Interviewer: What surface of the target does the binder cover?

Designer: The target is a DUF4864 domain-containing protein from Marinobacter mobilis. The binder, an antibody Fv, covers a strand, the loop and short helix following it, and a neighbouring helical face. A structure prediction model supplies every structure and binding outcome here, so nothing is measured.

Interviewer: The target's sequence is: MPLARTLIPLLLVTTLLMPAGSRAEPSVGLVLPDRQAVHTQTSDFMARVASNQVEAAYQQLRPFLGVASEPFDQSAREADAYFQMVTGQVGQPLASVHLHSDGIGEHFYRETWLQKFNTAAIAWTLTFYRPHDDWKLVGVSYSTDLDALYQPQ

The starting Fv is: VH: EVQLLESGGGLVQPGGSLRLSCAASGFTFSKDAMSWVRQAPGKGLEWVSAIRGSGGRTYYADSVKGRFTISRDNSKNTLYLQMNSLRAEDTAVYYCVKMAINKNAFTDDNKYSWGRGTTVTVSS VL: QSVLTQPPSVSEAPGQRVTIACSGSSSNGGMLWDSWYQQLPGKAPTLLIYYDMFRASGVSDRFSGSKSGTSASLAISGLQSEDEADYYCAALDLIIFPQVFGGGTKVTVL

Backbone model:
């Protein structure tokens, strides 16, 4: 367990009232059951990135982590600082565009996005892994080097 | 751990040529831009040249444009600087630099890294 | 062309605090400070601070960076003899090269 999250499952049963939906949920997890649920989250992420809200975008995806949270949290702060520098040089982002998706069977799913500026563009890659039934975030990367995008996937 | 090891420096006469090499390890070499930075004796740092990960785009300082050629061999994880028509003002320690253009949330290699440098002396 | 200006030298007694300013020209009002480097005598430069204020791995919390407008600053608190070095600020065109360096500041521990 990467973080000391104290989600205490409560075995408090309101047997007197029988409120079925409130009983005995030992923890509340955020799940991504399929690729459409993933794409909804990545679309929201890229919309926040396009609004220059980079740290908030990372925090939106944080509940779906499949890896340790401390490196992710540090990377969120670094990305936020980096994109403040980028916007100081090339202006505010214009749009984000989904370019393509690929995968390795039903085990890995990856989306590639383009963040557009007036005189520049930055490629983003968001990678998910499905160890059981749910998709977990395992990769977030970005680059000003777009050469790989010209090669077939 | 990122490691960058320059070689190929030496003493050369004005008008001569040298080829510098930089052996890289500890990161995905083909995905990152690389650069050369030099430092003349008693002077500050001066950027010389840069190259994108694929090798498709190259950049040069005005002081070396037309005389120096940066290249890379991604199959050998090696960066090169071919220096032609050398002048006395090219005398410097030359550093290989990893530029960290590609940022990845889960790796430790997202920062600039510098080699130890190789010395080029141009004198008659 | 972009120009970063640093004082050529600063000196202080052990245990004291020094501050090194780095300023850019007005033509580089959008200049993007991203780093500070330490160069020990006879050694290659090593990264101290990136993205204005983040310390590189293994760097003491005695080193701190900040930015205000067109100026960046490196502070060294609790000055030690091991801190005698040259210190360079750097700015990077994040999309289009080149990288720009300040002239360097020599720190002397009295």
């Amino acid at each position: 367990m990467p973080l000391a999250r104290t989600l205490i499952p409560l075995l408090l049963v309101t047997t007197l009232l029988m409120p079925a939906g409130s009983r005995a949920e030992p923890s509340v997890g955020l799940v991504l059951p399929d690729r459409q649920a993933v794409h909804t989250q990545t679309s929201d992420f890229m919309a926040r990135v396009a609004s220059n809200q980079v740290e908030a975008a990372y925090q939106q995806l944080r509940p779906f982590l499949g890896v340790a949270s401390e490196p992710f949290d540090q990377s969120a702060r670094e990305a936020d600082a980096y994109f403040q520098m980028v916007t100081g040089q090339v202006g505010q982002p214009l749009a984000s565009v989904h370019l393509h998706s690929d995968g390795i069977g039903e085990h890995f799913y990856r989306e590639t996005w383009l963040q557009k500026f007036n005189t520049a563009a930055i490629a983003w890659t968001l990678t998910f892994y499905r160890p059981h039934d749910d998709w977990k975030l395992v990769g977030v990367s970005y680059s000003t080097d777009l050469d790989a995008l010209y090669q077939p996937q | 751990e990122v490691q960058l090891l320059e070689s190929g420096g030496g003493l050369v006469q004005p008008g001569g040529s040298l080829r510098l090499s930089c052996a890289a390890s500890g990161f995905t070499f083909s995905k990152d831009a690389m650069s050369w930075v030099r430092q003349a004796p008693g002077k500050g740092l001066e950027w010389v040249s840069a190259i994108r990960g694929s090798g498709g785009r190259t950049y040069y300082a005005d002081s070396v444009k037309g005389r120096f050629t940066i290249s890379r061999d991604n199959s050998k994880n090696t960066l090169y600087l071919q220096m032609n028509s050398l002048r006395a003002e090219d005398t410097a320690v030359y550093y290989c630099v990893k530029m960290a253009i590609n940022k990845n949330a889960f790796t430790d290699d997202n920062k600039y890294s510098w080699g130890r440098g190789t010395t080029v002396t141009v004198s008659s | 062309q972009s120009v970063l200006t640093q004082p050529p030298s600063v000196s202080e007694a052990p245990g004291q605090r020094v501050t090194i300013a780095c300023s850019g020209s007005s033509s580089n009002g959008g200049m993007l400070w991203d780093s500070w480097y330490q160069q020990l005598p006879g050694k290659a430069p090593t990264l101290l601070i990136y993205y204005d204020m983040f310390r590189a791995s293994g760097v003491s919390d005695r080193f701190s960076g900040s930015k205000s407008g067109t100026s960046a600053s490196l502070a060294i608190s609790g000055l030690q003899s091991e801190d005698e070095a040259d210190y360079y600020c750097a700015a990077l065109d994040l999309i289009i090269f080149p990288q720009v360096f300040g002239g360097g500041t020599k720190v002397t521990v009295l």

Numbering runs sequentially along each chain. Binder residues are marked VH or VL, and unmarked ones are the target's. What happens when the first trial combines VH N104G and VL D34N?

Designer: VH N104 rests against S141, while VL D34 only grazes M85. The result is a poorer predicted binder, so the start remains the incumbent, our running best. No reliable pose emerges to explain why, though glycine may loosen CDR-H3.

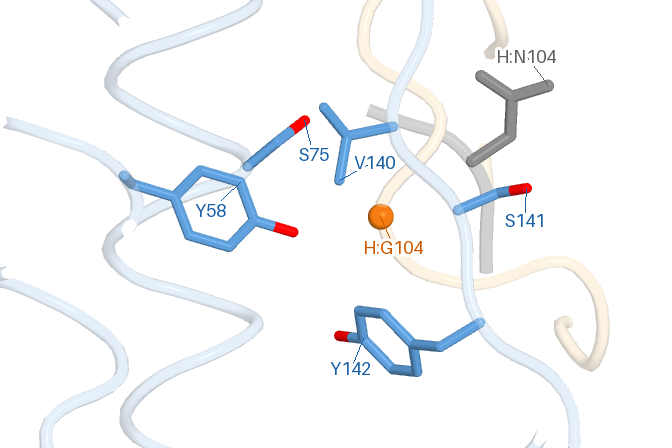
VH N104G near S75 and V140 to Y142, with the old side chain gray, the new one orange and target residues blue. Dashes in these pictures mark polar contacts in a single prediction; a bond that most other predictions lack is treated as absent in the text.

Interviewer: What about VL F54W with VL D93R?

Designer: VL F54 lies against R77, E78 and A81, and VL D93 brushes Q89. Predicted binding is about the same, and the incumbent stays. Tryptophan covers the same residues, suggesting room for either ring, while arginine finds no lasting partner.

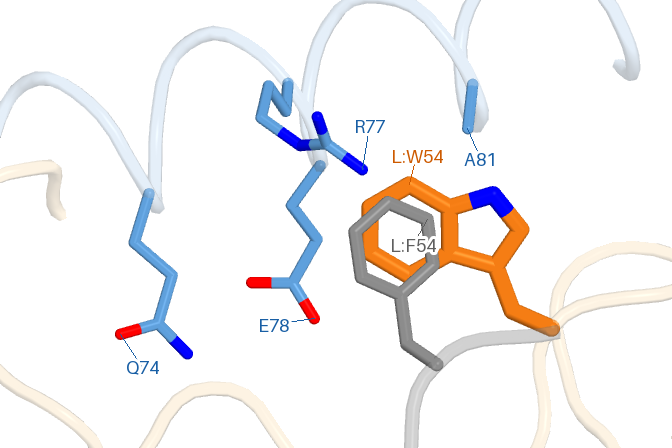
VL F54W beside R77, E78 and A81.

Interviewer: And VH N102P with VL L32I?

Designer: VH N102 hydrogen-bonds to S143, and VL L32 touches M85. This variant is predicted to bind more weakly and is dropped. Isoleucine reaches M85 and Q89. Proline touches Y142 and S143 without the hydrogen bond, and VH A105 loses its bond to S75, so the rigid ring may distort the loop.

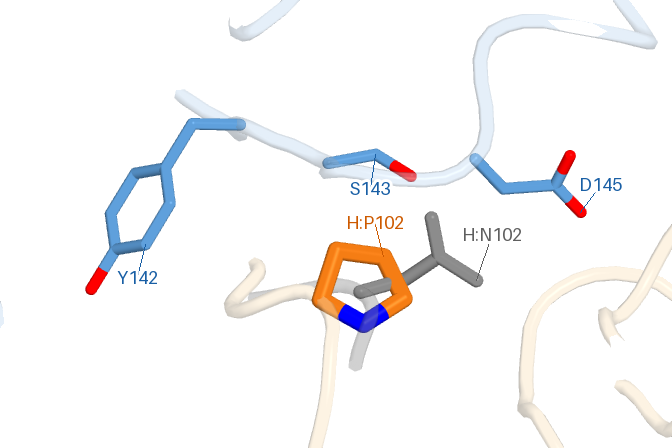
VH N102P beside Y142 and S143.

Interviewer: What do VH R52S and VH I101T do?

Designer: VH R52 leans on D145, and VH I101 on T144. The pair gives a better predicted binder, which becomes the incumbent. Serine hydrogen-bonds to D147, as does the backbone of VH G56, and VH T101 makes backbone bonds with S143 and T144. Smaller side chains probably let both loops settle closer.

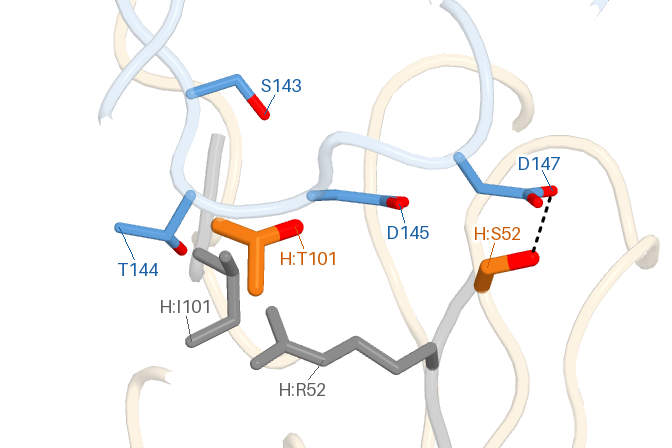
VH R52S and VH I101T near S143, T144, D145 and D147.

Interviewer: From there, how do VH N102Y and VL L32S fare?

Designer: In this incumbent, VH N102 only skims S141 to S143, and VL L32 contacts M85 and Q89. The variant is predicted to bind more tightly, so both mutations carry forward. Tyrosine settles against S141, and serine stays by M85. The ring may cover the strand better, but I can't separate the two effects.

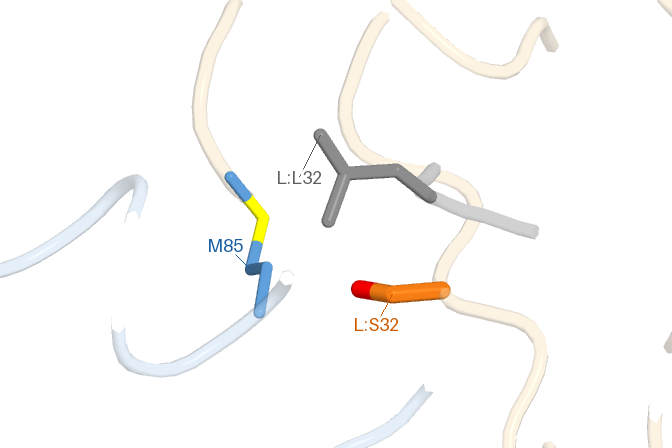
VL L32S beside M85, with the old binder laid onto the new pose.

Interviewer: What about leucines in CDR-H2, VH S54L and VH G56L?

Designer: VH S54 and the backbone of VH G56 both hydrogen-bond to D147. The double mutant is a better predicted binder and takes over. Backbone groups of VH 54 to 56 now bond to D147, while VH L54 reaches Q151 and VH L56 reaches Y150. The leucines may shelter those bonds from water.

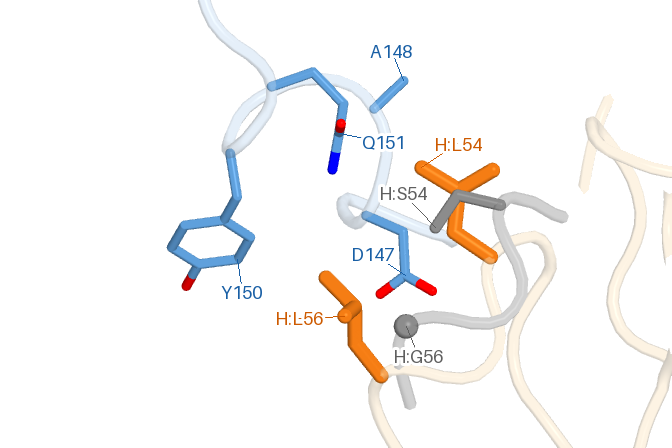
VH S54L and VH G56L around D147, Y150 and Q151.

Interviewer: How does VH F106L with VL G30F turn out?

Designer: VH F106 sits among L65, V67, F72, V138 and G139, and VL G30 hardly meets G88. This is a poorer predicted binder, and we keep the incumbent. Leucine holds only V67 and V138, perhaps underfilling this hydrophobic patch. The new VL phenylalanine makes little contact.

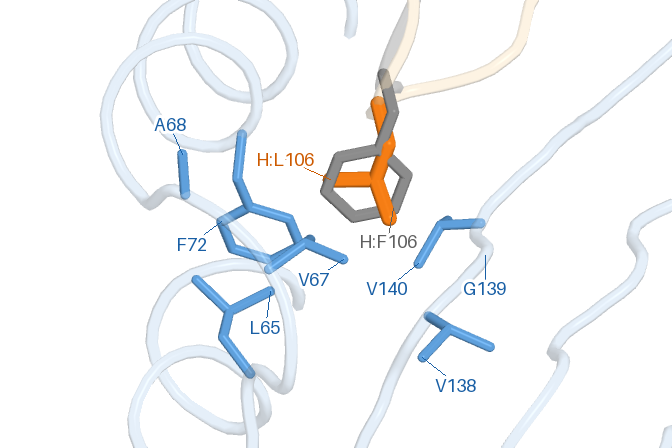
VH F106L among L65, V67, F72, V138 and G139.

Interviewer: Suppose VH L56G restores the glycine, alongside VL F97L?

Designer: VH L56 covers D147 and Y150, and VL F97 touches T144. Predicted binding is essentially unchanged, so neither is adopted. Glycine keeps its backbone bond to D147, although VH L54 and VH G55 lose theirs, and VL L97 has no stable contact. Neither original side chain seems essential.

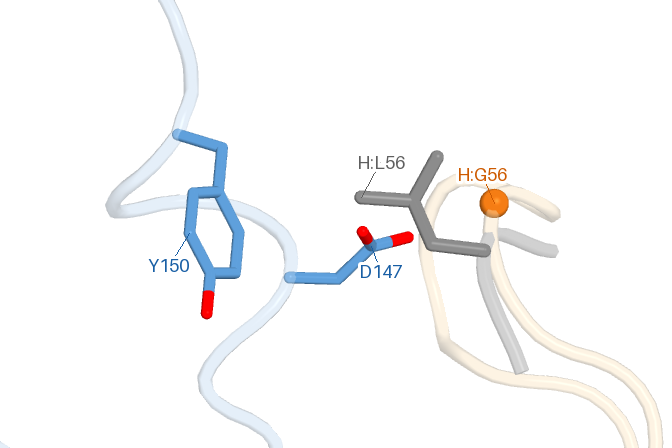
VH L56G beside D147 and Y150.

Interviewer: And VH K103W together with VH F106L?

Designer: VH K103 lies against Y82 and Y142, pairing its backbone with that of Y142, while VH F106 fills the hydrophobic patch. The variant is predicted to bind much more weakly and is discarded. Tryptophan keeps those contacts and adds S143, and leucine loses only L65. The contacts don't explain so large a drop, though tryptophan's bulk may strain the loop.

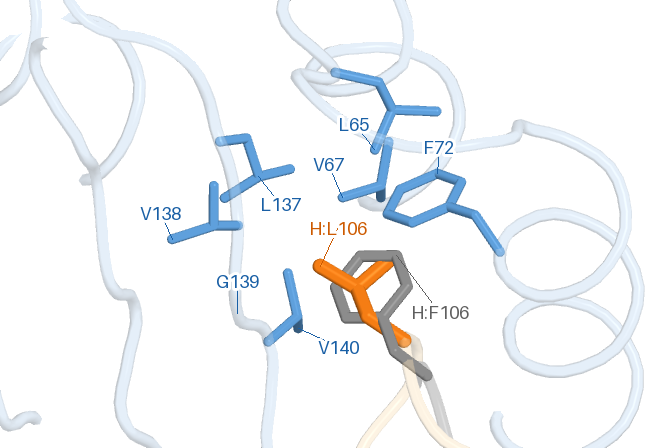
VH F106L near L65, V67, F72 and V138 to V140.

Interviewer: What follows from VH F106Y and VL Y51W?

Designer: VH F106 occupies that same patch, and VL Y51 spans E78, Y82 and M85. This is about as good a predicted binder as the incumbent, which stays. Tryptophan keeps the same partners. Tyrosine shifts toward P71 and hydrogen-bonds to the backbone of A68, perhaps offsetting the bonds VH A105 loses to S75 and V140.

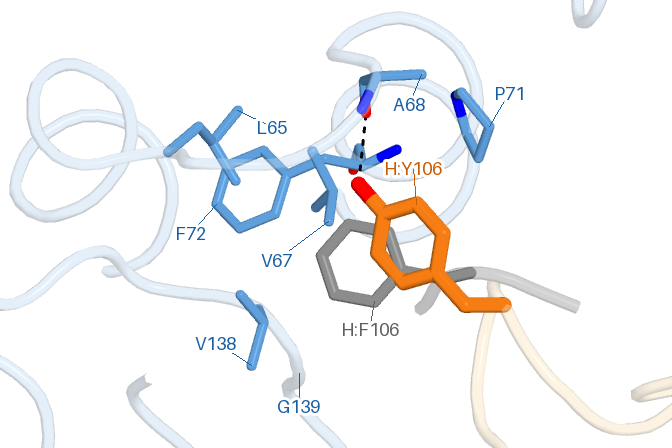
VH F106Y near V67, A68, P71 and F72.

Interviewer: How about VL Y51R with VL L94S?

Designer: VL Y51 lies across the helical face, and VL L94 contacts V86 and Q89, with a backbone bond to the latter. We get a far poorer predicted binder and keep neither. Arginine retains only Y82, and serine scarcely reaches Q89. Losing broad, largely nonpolar cover of the helix is a likely cause.

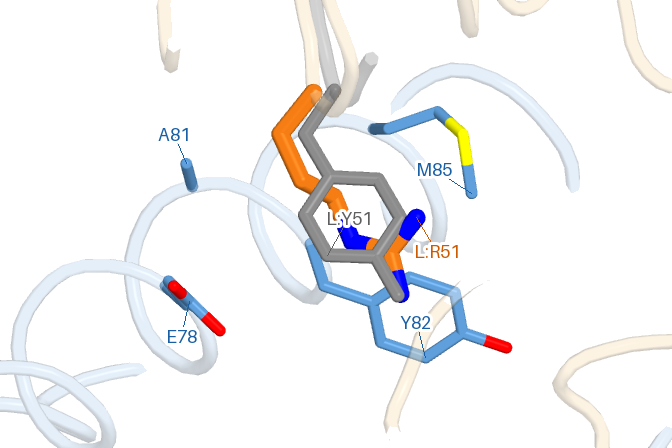
VL Y51R beside E78, Y82 and M85.

Interviewer: What if VH L56G is paired with VH K103H?

Designer: VH L56 rests on D147 and Y150, and VH K103 on Y82 and Y142. Predicted binding holds level, leaving the incumbent in place. Histidine preserves lysine's contacts, and VH K111 gains a salt bridge to E78. CDR-H2 again loses some bonds to D147, so gains and losses may cancel.

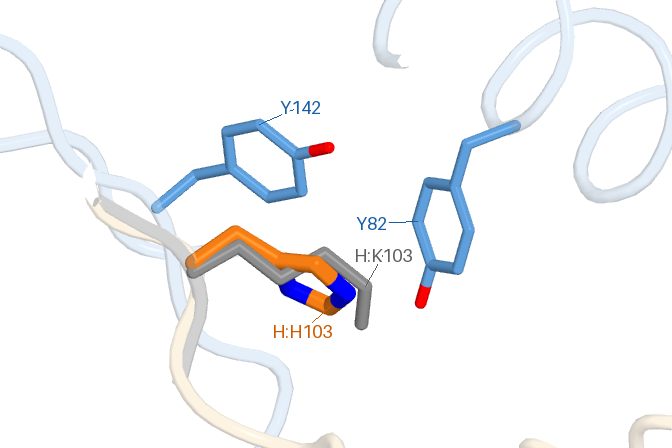
VH K103H beside Y82 and Y142.

Interviewer: And VH K103Y with VL D34M?

Designer: VH K103 sits by those target tyrosines, and VL D34 now rests on M85. This combination is predicted to bind far more weakly and is set aside. The new tyrosine keeps the Y142 backbone pairing but leaves Y82 for S75 and E78. Methionine finds no stable contact, and CDR-L1 contacts shift. Either mutation could be disturbing the fit around Y82 and M85.

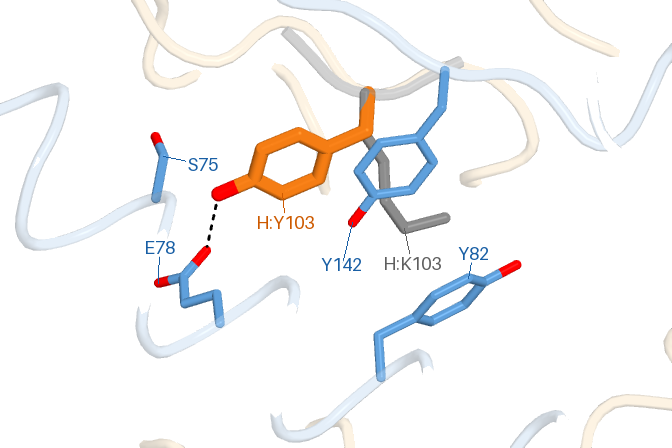
VH K103Y among S75, E78, Y82 and Y142.

Interviewer: What about VH G53S with VH K103H?

Designer: VH G53 bonds to D145 through its backbone, and VH K103 still contacts Y82 and Y142. The outcome is a better predicted binder and a new incumbent. Serine adds a side-chain hydrogen bond to D145, while histidine keeps lysine's partners. That added bond is a plausible reason, though serine is never tried alone.

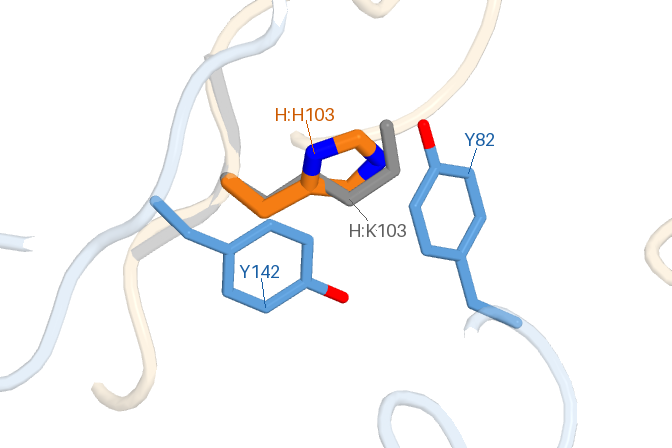
VH K103H with Y82 and Y142.

Interviewer: How do VH S52Y and VL Y50R compare?

Designer: VH S52 hydrogen-bonds to D147, and VL Y50, a framework residue, to E78. The variant is predicted to bind much more weakly, so the incumbent stands. The new tyrosine presses on D145 and D147 without that bond, and arginine fails to engage E78 despite its opposite charge. Both acids seem to prefer a well-placed hydroxyl.

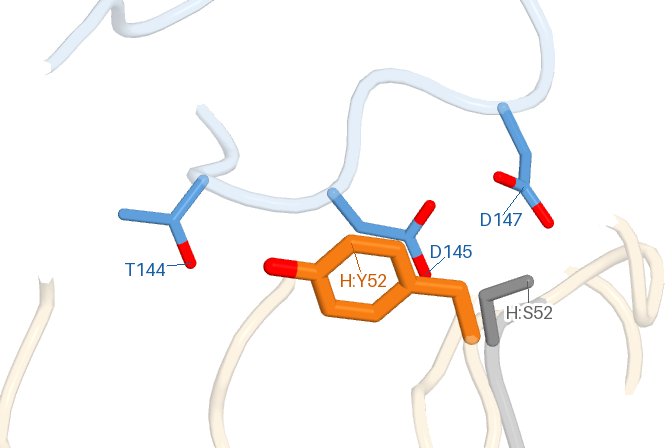
VH S52Y near T144, D145 and D147.

Interviewer: Which design is best overall?

Designer: The one carrying VH R52S, G53S, S54L, G56L, I101T, N102Y and K103H, plus VL L32S. It is a far better predicted binder than the start, with a confidently modelled interface.

Its sequence is: VH: EVQLLESGGGLVQPGGSLRLSCAASGFTFSKDAMSWVRQAPGKGLEWVSAISSLGLRTYYADSVKGRFTISRDNSKNTLYLQMNSLRAEDTAVYYCVKMATYHNAFTDDNKYSWGRGTTVTVSS VL: QSVLTQPPSVSEAPGQRVTIACSGSSSNGGMSWDSWYQQLPGKAPTLLIYYDMFRASGVSDRFSGSKSGTSASLAISGLQSEDEADYYCAALDLIIFPQVFGGGTKVTVL

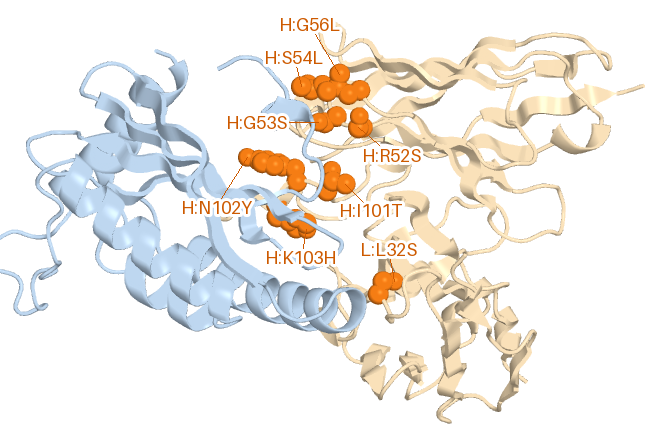
The whole final complex, with the target pale blue, the binder pale orange and side chains that differ from the start as orange spheres.

Interviewer: So what does this target want from a binder?

Designer: The predictions favor serines at VH 52 and 53, bonding to D147 and D145, with leucines at VH 54 and 56, though the latter looks dispensable. Along V140 to T144, they favor backbone bonds from VH T101, VH H103 and VH A105, with tyrosine at VH 102. The hydrophobic patch around V67 and F72 suits an aromatic ring at VH 106. The helical face suits tyrosine at VL 50, aromatics at VL 51 and 54, and leucine at VL 94, and it accepts serine at VL 32.

They disfavor variants with bulk at VH 52, proline at VH 102, tryptophan or tyrosine at VH 103, glycine at VH 104, leucine at VH 106, or arginine at VL 50 or 51. Since every trial pairs mutations, these single-position preferences remain inferences.